Our target is cytochrome C from Bradyrhizobium, with this sequence: MKLRGYSVALLMVCSLAPLAIAQSGQSNLNASPTNEQYVPRLGDIMIAVQTRHIKLWFAGKAQNWDLAAYELRQLKAGLLEAALLYEGIPVSNVTTMTKPVQSISDAIDAKDGKRFAKAVGELTDGCNSCHQTMQRGFVVIQTPTAGPFGDRSFAPSKKP

We start from this 63-residue minibinder: MKIKPTLTEEEVKELVELLKDEKKSMGDDPDDYEEYYELASRAIHLAPEGEDKEELYNELIKK

Computed backbone of the complex, before any changes:
């Protein structure tokens, strides 16, 4: 079963929009680097990864382990995307980060908030180590102290 | 920073291991892993000509 027809419908909607976007007469600055697929800018990927890092932290702090696992998967996917798309990001840097990612996953499986917080700290150190390697040491990530998501509940679903 | 035109053989090896580990953690609900399937598909597309793309598809996509 695949009730994945929505994915096809989503692609069809995106296909109908490209004609308006593909009015490439706007400027050379809008020229796709191009081929058939959208390629996000590295900064946009890193914004998404940062968002997942914040959500992961607050999910684990609230002991919403299902949400923490979901956000961890999304964070890992963003790191893989960056390494897959951009020459300056070696896949081996993502491979090195799988150790703290696995430690977070293990803490989630154990429902252990103390191990979780420590493992997120290790992941955060990995973020900064990669930024140093990329000559972006002025980009410093820390374990979140507050989140920007005033409209998001991190509490586990009901049925306590 | 420049977009990769294709993956090297070494990058394919490393990505395949990472993606296989992710696939192993997935359940039967692929909607939770839509990004996995997009990444795997893109890795197959960017694999160099010396790689057997049908075998990569069988390893990464087909179940």
């Amino acid at each position: 079963m695949k009730l994945r027809g929505y994915s096809v419908a989503l692609l069809m909607v995106c296909s109908l929009a490209p004609l308006a976007i593909a009015q490439s007469g706007q400027s050379n600055l809008n020229a796709s680097p191009t081929n058939e697929q959208y390629v996000p800018r590295l900064g946009d990927i890193m914004i998404a990864v940062q968002t997942r890092h914040i959500k992961l932290w607050f999910a684990g702090k609230a002991q919403n382990w299902d949400l923490a696992a979901y956000e961890l998967r999304q964070l890992k996917a963003g790191l893989l995307e960056a390494a897959l798309l951009y020459e300056g990001i070696p896949v081996s840097n993502v491979t090195t980060m799988t150790k703290p990612v696995q430690s977070i996953s293990d803490a989630i499986d154990a429902k252990d908030g103390k191990r979780f917080a420590k493992a997120v700290g290790e992941l955060t150190d990995g973020c900064n180590s990669c930024h140093q390697t990329m000559q972006r040491g002025f980009v410093v990530i820390q374990t979140p102290t507050a989140g920007p998501f005033g409209d998001r509940s991190f509490a586990p679903s009901k049925k306590p | 920073m420049k977009i990769k035109p294709t993956l090297t053989e070494e990058e394919v090896k490393e990505l395949v291991e990472l993606l296989k580990d992710e696939k192993k953690s997935m359940g039967d609900d692929p909607d939770d892993y839509e990004e996995y399937y997009e990444l795997a598909s893109r890795a197959i597309h960017l694999a160099p000509e010396g790689e057997d793309k049908e075998e990569l598809y069988n390893e990464l996509i087909k179940k």

No experiment stands behind the structures or binding outcomes here; they are all predictions.

The first variant carries E14Q, which turns a glutamate in the binder's first helix into its neutral amide. The starting design, our current lead, has no reliable placement on the target, so we cannot say what Glu14 touches. Consider the prediction for E14Q, which leaves binding about where it was. The binder still has no settled position, and we keep the glutamate.

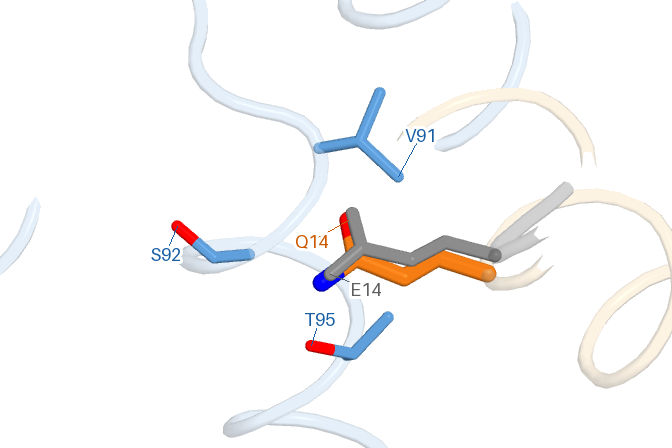
E14Q near target Val91, Ser92 and Thr95, with the old side chain in gray, the new one in orange and target residues in blue. Here and below, any dashes link polar atoms that lie close in one sampled model; a bond that most other predictions lack is treated as absent in the text.

At the same position, E14I puts a branched hydrophobic side chain in place of Glu14, whose partners remain unknown. Once E14I is introduced, the binder is predicted to be neither tighter nor weaker, and again there are no contacts we can trust. Apparently, removing this charge is not enough to establish an interface, whether the replacement is polar or greasy. The starting design remains the current lead.

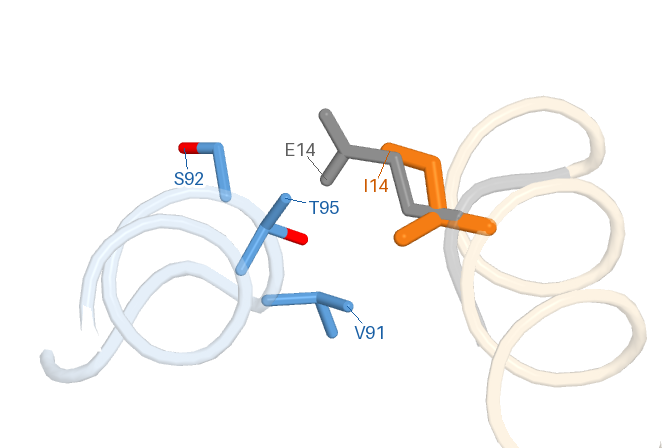
E14I, shown with target Val91, Ser92 and Thr95.

Over in the binder's second helix, Y37T trades a large aromatic ring for a small threonine. We have no contacts to assign to Tyr37 either. The result for Y37T: predicted binding holds steady against the current lead. With the binder still unplaced, there is no interface chemistry to interpret, and the tyrosine stays.

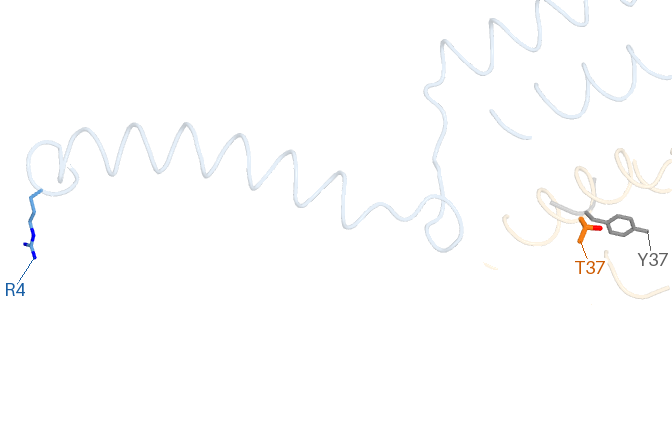
Y37T on the binder, shown with the target's Arg4.

Now we go to the loop at the binder's N-terminus. K4R keeps the positive charge but exchanges an amine for a guanidinium group, and Lys4 has no defined partner beforehand. Consider what happens with K4R, which improves predicted binding by a large margin.

The binder now takes up a well-defined position. Its Arg4 hydrogen-bonds to the backbone of target Ala83 and Ile89, lies against Leu84, Tyr86 and Glu87, and makes a main-chain hydrogen bond with Leu85. Since lysine has the same charge, the likely explanation is geometry: arginine can donate hydrogen bonds in several directions, bridging the end of a target helix and the loop that follows. This variant becomes the current lead.

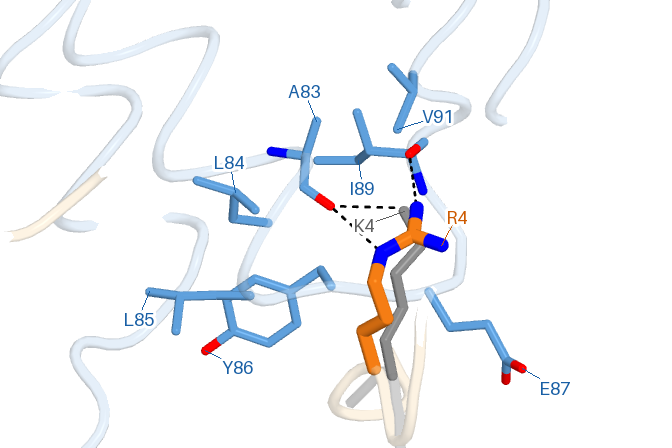
K4R, with the old binder laid onto the new pose, among target Ala83, Leu84, Leu85, Tyr86, Glu87 and Ile89.

D32E lengthens an acidic side chain in the second helix by one methylene. The binder's Asp32 makes a salt bridge with target Arg73 and a hydrogen bond to Gln74. Once D32E is introduced, we have a tighter binder by prediction.

Glu32 keeps the salt bridge, gives up the hydrogen bond and rests against target Tyr70 and Arg73. Elsewhere, binder Asp21 gains a salt bridge with target Lys76, and binder Glu22 meets target Leu80. The extra reach may preserve the charge pair while letting the first helix settle against the target. We carry D32E forward.

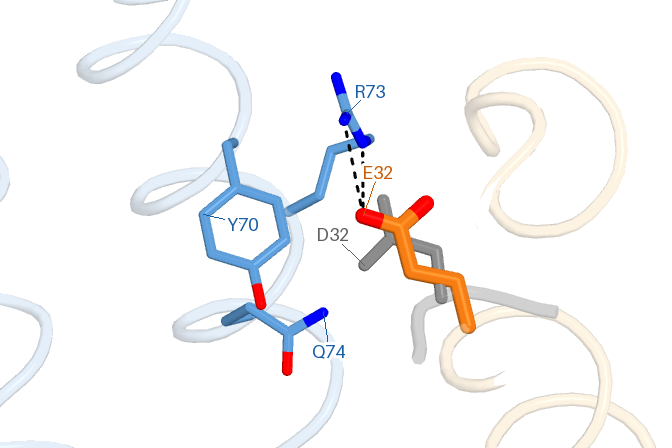
D32E beside target Tyr70, Arg73 and Gln74.

Back in the first helix, L15Y replaces a leucine with a larger, aromatic side chain. Binder Leu15 sits against two hydrophobic target residues, Leu84 and Val91. For L15Y, the verdict: computed binding deteriorates relative to the current lead.

Tyr15 keeps both partners and adds target Leu80, but binder Leu39 loses its contact with target Leu84. Perhaps, in this particular sequence, making room for the ring costs the second helix some of its fit. The current lead is unchanged.

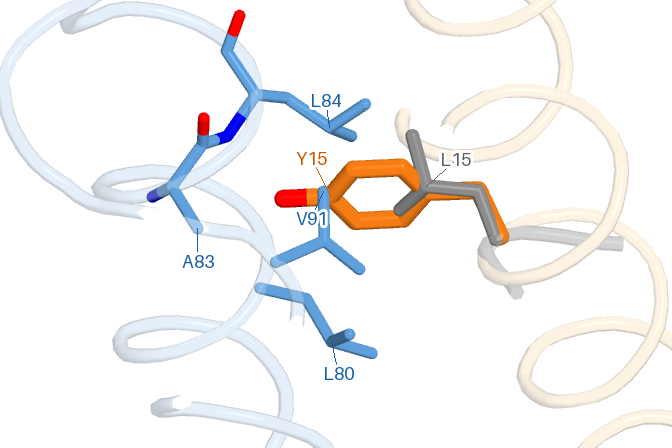
L15Y with target Leu80, Ala83, Leu84 and Val91.

K2Y puts an aromatic ring in place of a positive charge in the N-terminal loop. Binder Lys2 is hydrogen-bonded to target Glu87, backbone to backbone. Consider the effect of K2Y, which is expected to worsen binding.

The backbone bond survives, and binder Leu18 picks up target Thr98. However, binder Glu14 comes away from target Val91 and Ser92, and binder Leu15 from target Leu84. A lysine may simply be a better neighbor for the acidic Glu87, though these contacts do not settle the cause. We keep Lys2.

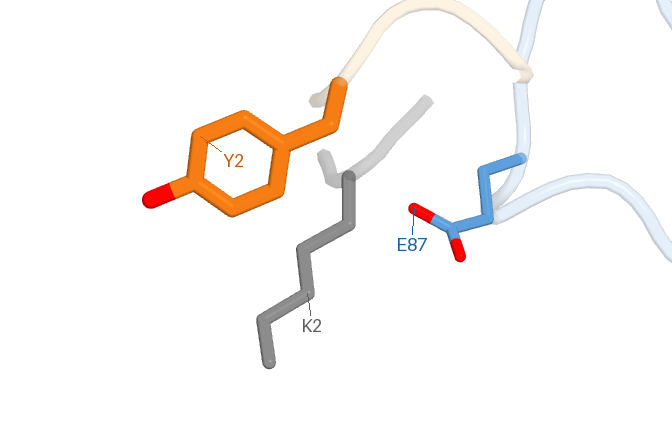
K2Y next to target Glu87.

L18I moves the branch point of a side chain in the first helix without changing its size. Binder Leu18 touches target Leu80 and Val94. Once L18I is in place, the modelled binding is neither appreciably stronger nor weaker.

Ile18 holds on to target Leu80 and exchanges Val94 for Thr95 and Thr98, which looks like an even trade. Notice that binder Glu14 and Leu15 lose the same contacts as they do with K2Y, so those losses need not make a design worse. The current lead keeps its leucine.

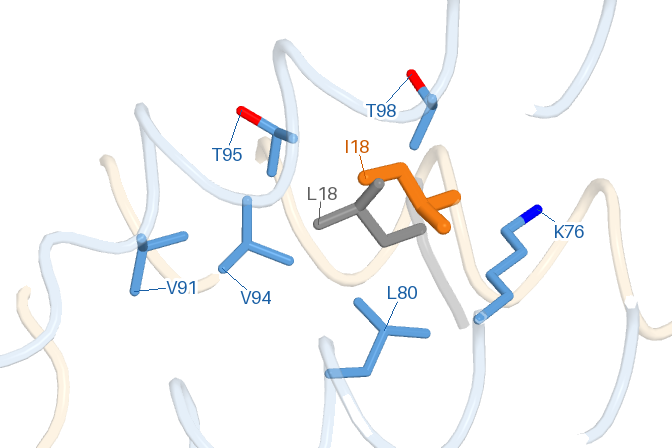
L18I among target Leu80, Val94, Thr95 and Thr98.

In the second helix, E35Y swaps an acid for a tyrosine. Binder Glu35 only grazes target Gln74. The result for E35Y: predicted binding improves over the current lead.

Tyr35 lies across target Ala77 and Glu81 and hydrogen-bonds to that glutamate. Some packing is lost, since binder Arg4 and Leu15 leave target Leu84, and binder Leu39 leaves target Leu80. The gain plausibly comes from replacing a nearly idle negative charge, close to a target acid, with a ring that covers the helix surface and offers that acid a hydroxyl. E35Y joins the current lead.

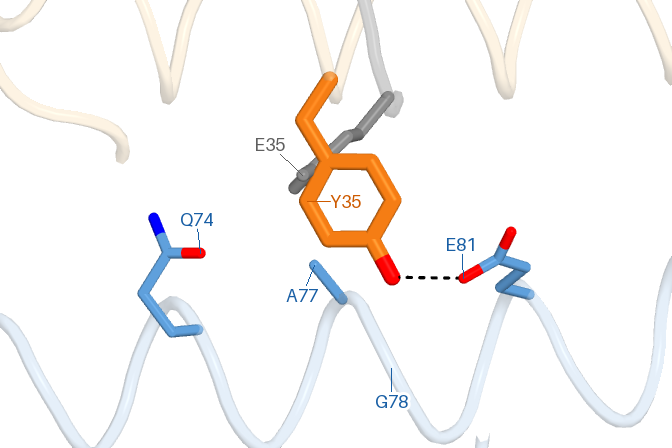
E35Y facing target Gln74, Ala77, Gly78 and Glu81.

The next variant is L15Y again, now with Tyr35 present. In this design, binder Leu15 touches only target Val91. Consider L15Y in this setting, where it improves predicted binding.

Tyr15 contacts target Leu80, Leu84 and Val91 and makes a hydrogen bond to the backbone of Leu80. Binder Arg4 recovers target Leu84, and binder Leu18 gains target Thr95. The only sequence difference from the earlier attempt is E35Y, so the value of one mutation depends on the other. Tyr35 probably shifts the fit enough for the second ring to take over packing that leucine has lost and to satisfy its hydroxyl. This time we keep L15Y.

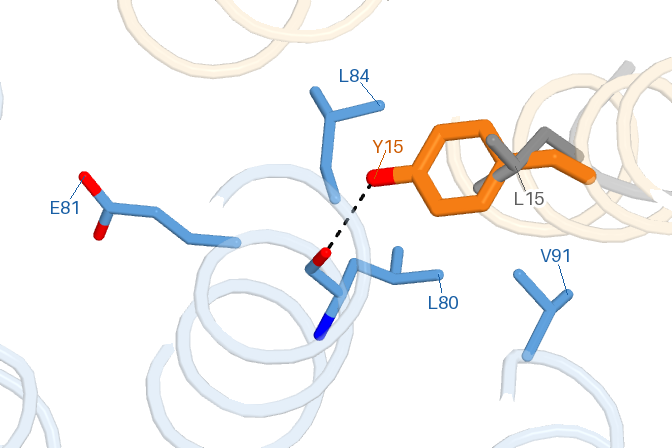
L15Y with target Leu80, Glu81, Leu84 and Val91.

A43S adds a hydroxyl to a small residue in the second helix. Binder Ala43 makes only glancing contact with target Leu84. Once A43S is introduced, the binder is predicted to be far weaker.

It no longer has a dependable placement at all, so there are no new contacts to inspect. Serine is more polar than alanine and less favorable in a helix, and it may disturb a snug hydrophobic spot, but that is an inference. Ala43 stays.

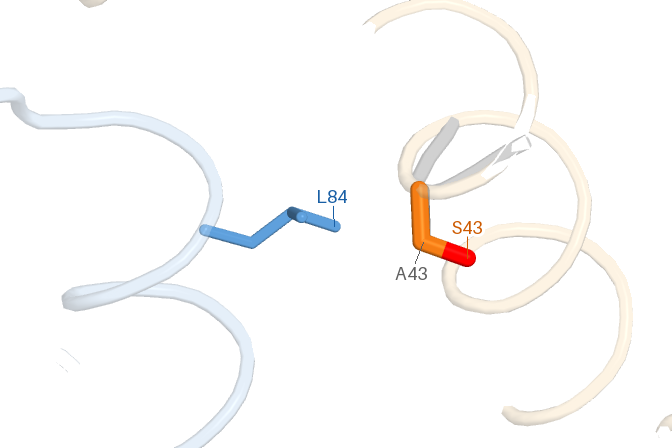
A43S near target Leu84, with the variant laid onto the earlier design's pose.

A43L gives that same position a larger hydrophobic side chain, again replacing the alanine that just brushes target Leu84. For A43L, the outcome: computed binding deteriorates sharply against the current lead.

Leu43 does press against target Leu84, and binder Tyr15 gains packing and a hydrogen bond to the backbone at target Ala83. But binder Arg4 loses target Leu84, binder Glu14 loses target Ser92 and its hydrogen bond to Thr95, and binder Glu38 ends up near the like charge of target Glu81. Taking serine and leucine together, this position seems to need something both small and nonpolar. We stay with alanine.

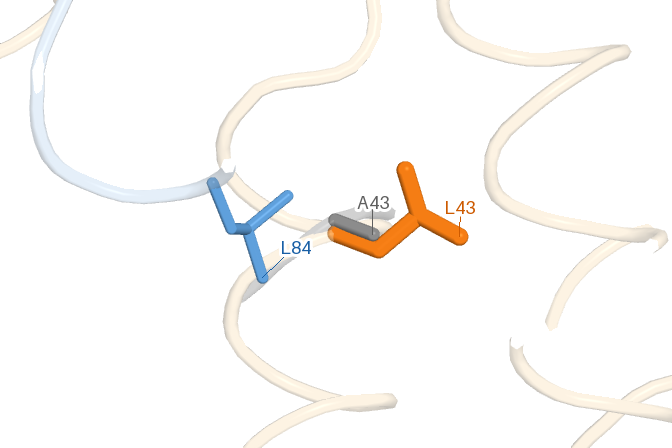
A43L beside target Leu84.

Now we change two residues of the first helix together, with E22Q+S25A. Binder Glu22 forms a salt bridge with target Lys76 and touches Leu80, while binder Ser25 hardly reaches target Arg73. Consider the pair E22Q+S25A, which is predicted to improve binding.

Gln22 hydrogen-bonds to the backbone of target Arg73 and lies along Lys76 and Leu80, while Ala25 nestles against Arg73. The salt bridges to target Lys76 from binder positions 21 and 22 both disappear. Closer packing, the new hydrogen bond and alanine's preference for helices may outweigh that loss, but we cannot divide the credit between the mutations. Both go into the current lead.

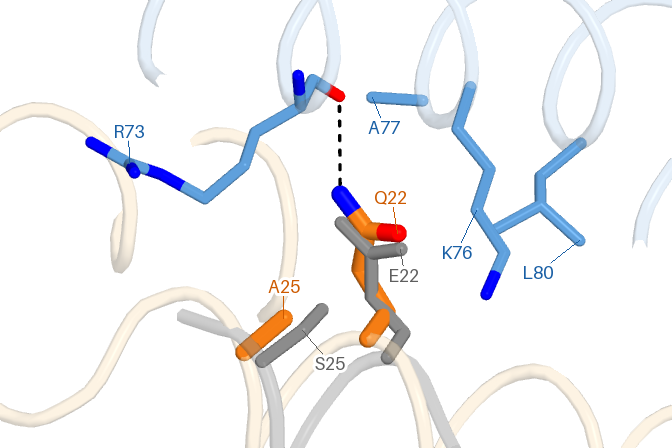
E22Q+S25A with target Arg73, Lys76, Ala77 and Leu80.

M1L+Y35I alters the N-terminal loop and the second helix at once. Binder Met1 sits among target Leu42, Tyr86, Gly88 and Ile89, while binder Tyr35 covers target Ala77 and Glu81 and hydrogen-bonds to the latter. Once M1L+Y35I is introduced, we expect a weaker binder.

Leu1 keeps the methionine's partners and adds target Met134, and binder Arg4 gains a hydrogen bond to the backbone of target Tyr86. Ile35, though, only skims target Gln74 and Ala77 and has no hold on Glu81. That makes position 35 a reasonable suspect, although neither mutation is tested alone. Neither is carried forward.

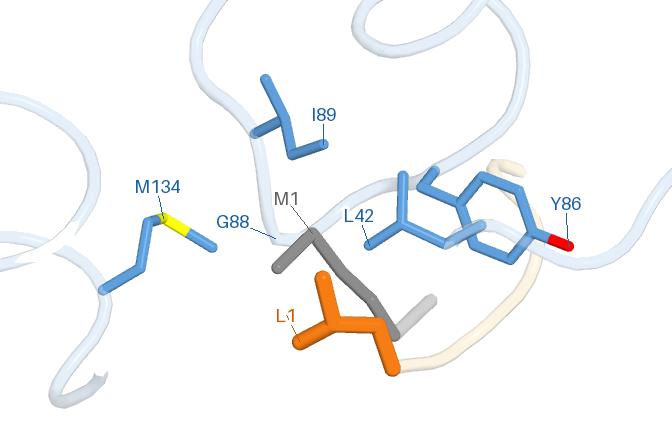
M1L among target Leu42, Tyr86, Gly88, Ile89 and Met134.

E14Q+L46V makes one change in each helix. Binder Glu14 now touches target Val91 and Ser92 and hydrogen-bonds to Thr95, and binder Leu46 leans on target Leu84. The result for E14Q+L46V: predicted binding falls below that of the current lead.

Gln14 retains only target Val91, and the shorter Val46 has no consistent partner. Binder Glu11 loses target Val91, and binder Arg42 loses target Leu84. Binder Tyr15 shifts its hydrogen bond from the backbone of target Leu80 to that of Ala83, which it also touches, while binder Arg4 adds one to the backbone of target Tyr86. Thinner packing around target Leu84 and Val91 is a plausible cause. The earlier E14Q variant had no defined interface, so it cannot tell us which mutation matters here. We keep neither.

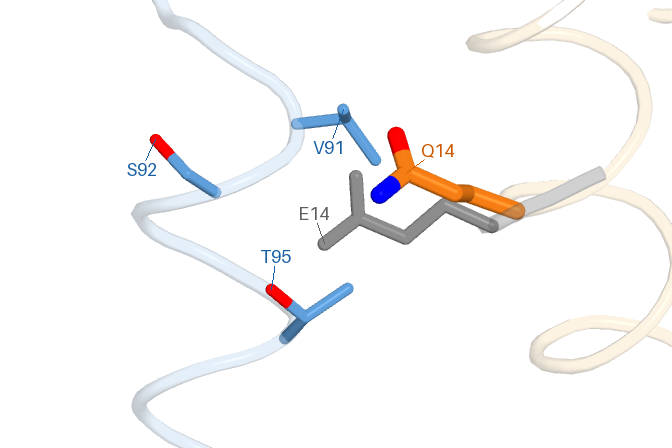
E14Q with target Val91, Ser92 and Thr95.

Y35R brings a positive charge to the second helix, where binder Tyr35 rests on target Ala77 and Glu81 and shares a hydrogen bond with that acid. Consider the prediction for Y35R, which is for worse binding.

Arg35 forms a salt bridge with target Glu81, hydrogen-bonds to Gln74 and still touches Ala77. But the packing against Glu81 is gone, and binder Lys2 loses the salt bridge it makes with target Glu87 in the current lead. A flexible charged side chain seems a poor substitute for a broad ring with a hydroxyl, a reading that also fits glutamate and isoleucine at this position. Tyr35 stays.

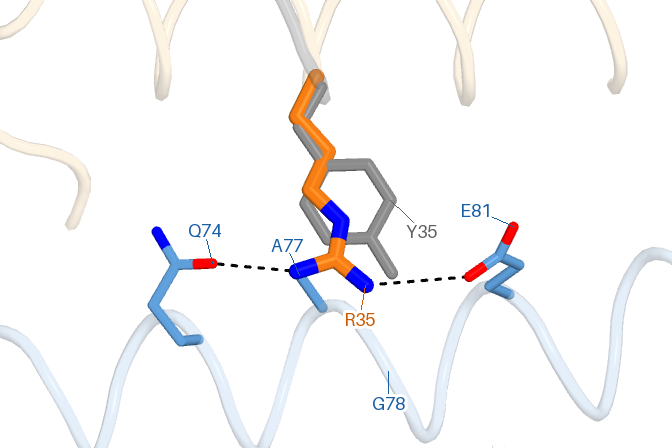
Y35R, with the old binder laid onto the new pose, near target Gln74, Ala77, Gly78 and Glu81.

The best design overall is therefore K4R+L15Y+E22Q+S25A+D32E+E35Y. It has a confidently modelled interface and is predicted to bind far better than the starting design. Here is its sequence: MKIRPTLTEEEVKEYVELLKDQKKAMGDDPDEYEYYYELASRAIHLAPEGEDKEELYNELIKK

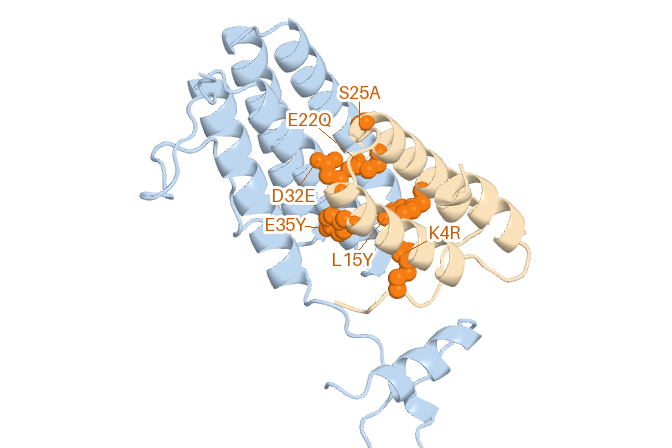
The whole final complex, with the target in pale blue, the binder in pale orange and the side chains that differ from the start as orange spheres.

So what does this target want from a binder? Above all, the predictions favor arginine at binder position 4, bonded to the backbone of target Ala83 and Ile89. The neighboring binder residues complete that hold, with Met1 and Ile3 against target Tyr86, and Lys2 paired with target Glu87.

They also favor covering the target's hydrophobic patch of Leu80, Leu84 and Val91, using binder Tyr15, Leu18, Leu39, Arg42 and Leu46. Position 18 tolerates isoleucine. Position 35 does best with a tyrosine that both covers and hydrogen-bonds to target Glu81, and tyrosine at position 15 helps only once Tyr35 is there. Around target Arg73, the preference is for glutamate at binder position 32, along with Gln22 and Ala25 taken as a pair.

The predictions argue against adding bulk or polarity at binder position 43, putting tyrosine at position 2, giving up the ring at position 35, or neutralizing Glu14 while shortening Leu46. Even a residue that scarcely meets the target can matter greatly, and a mutation that loses in one sequence can be worth trying again after another part of the interface changes.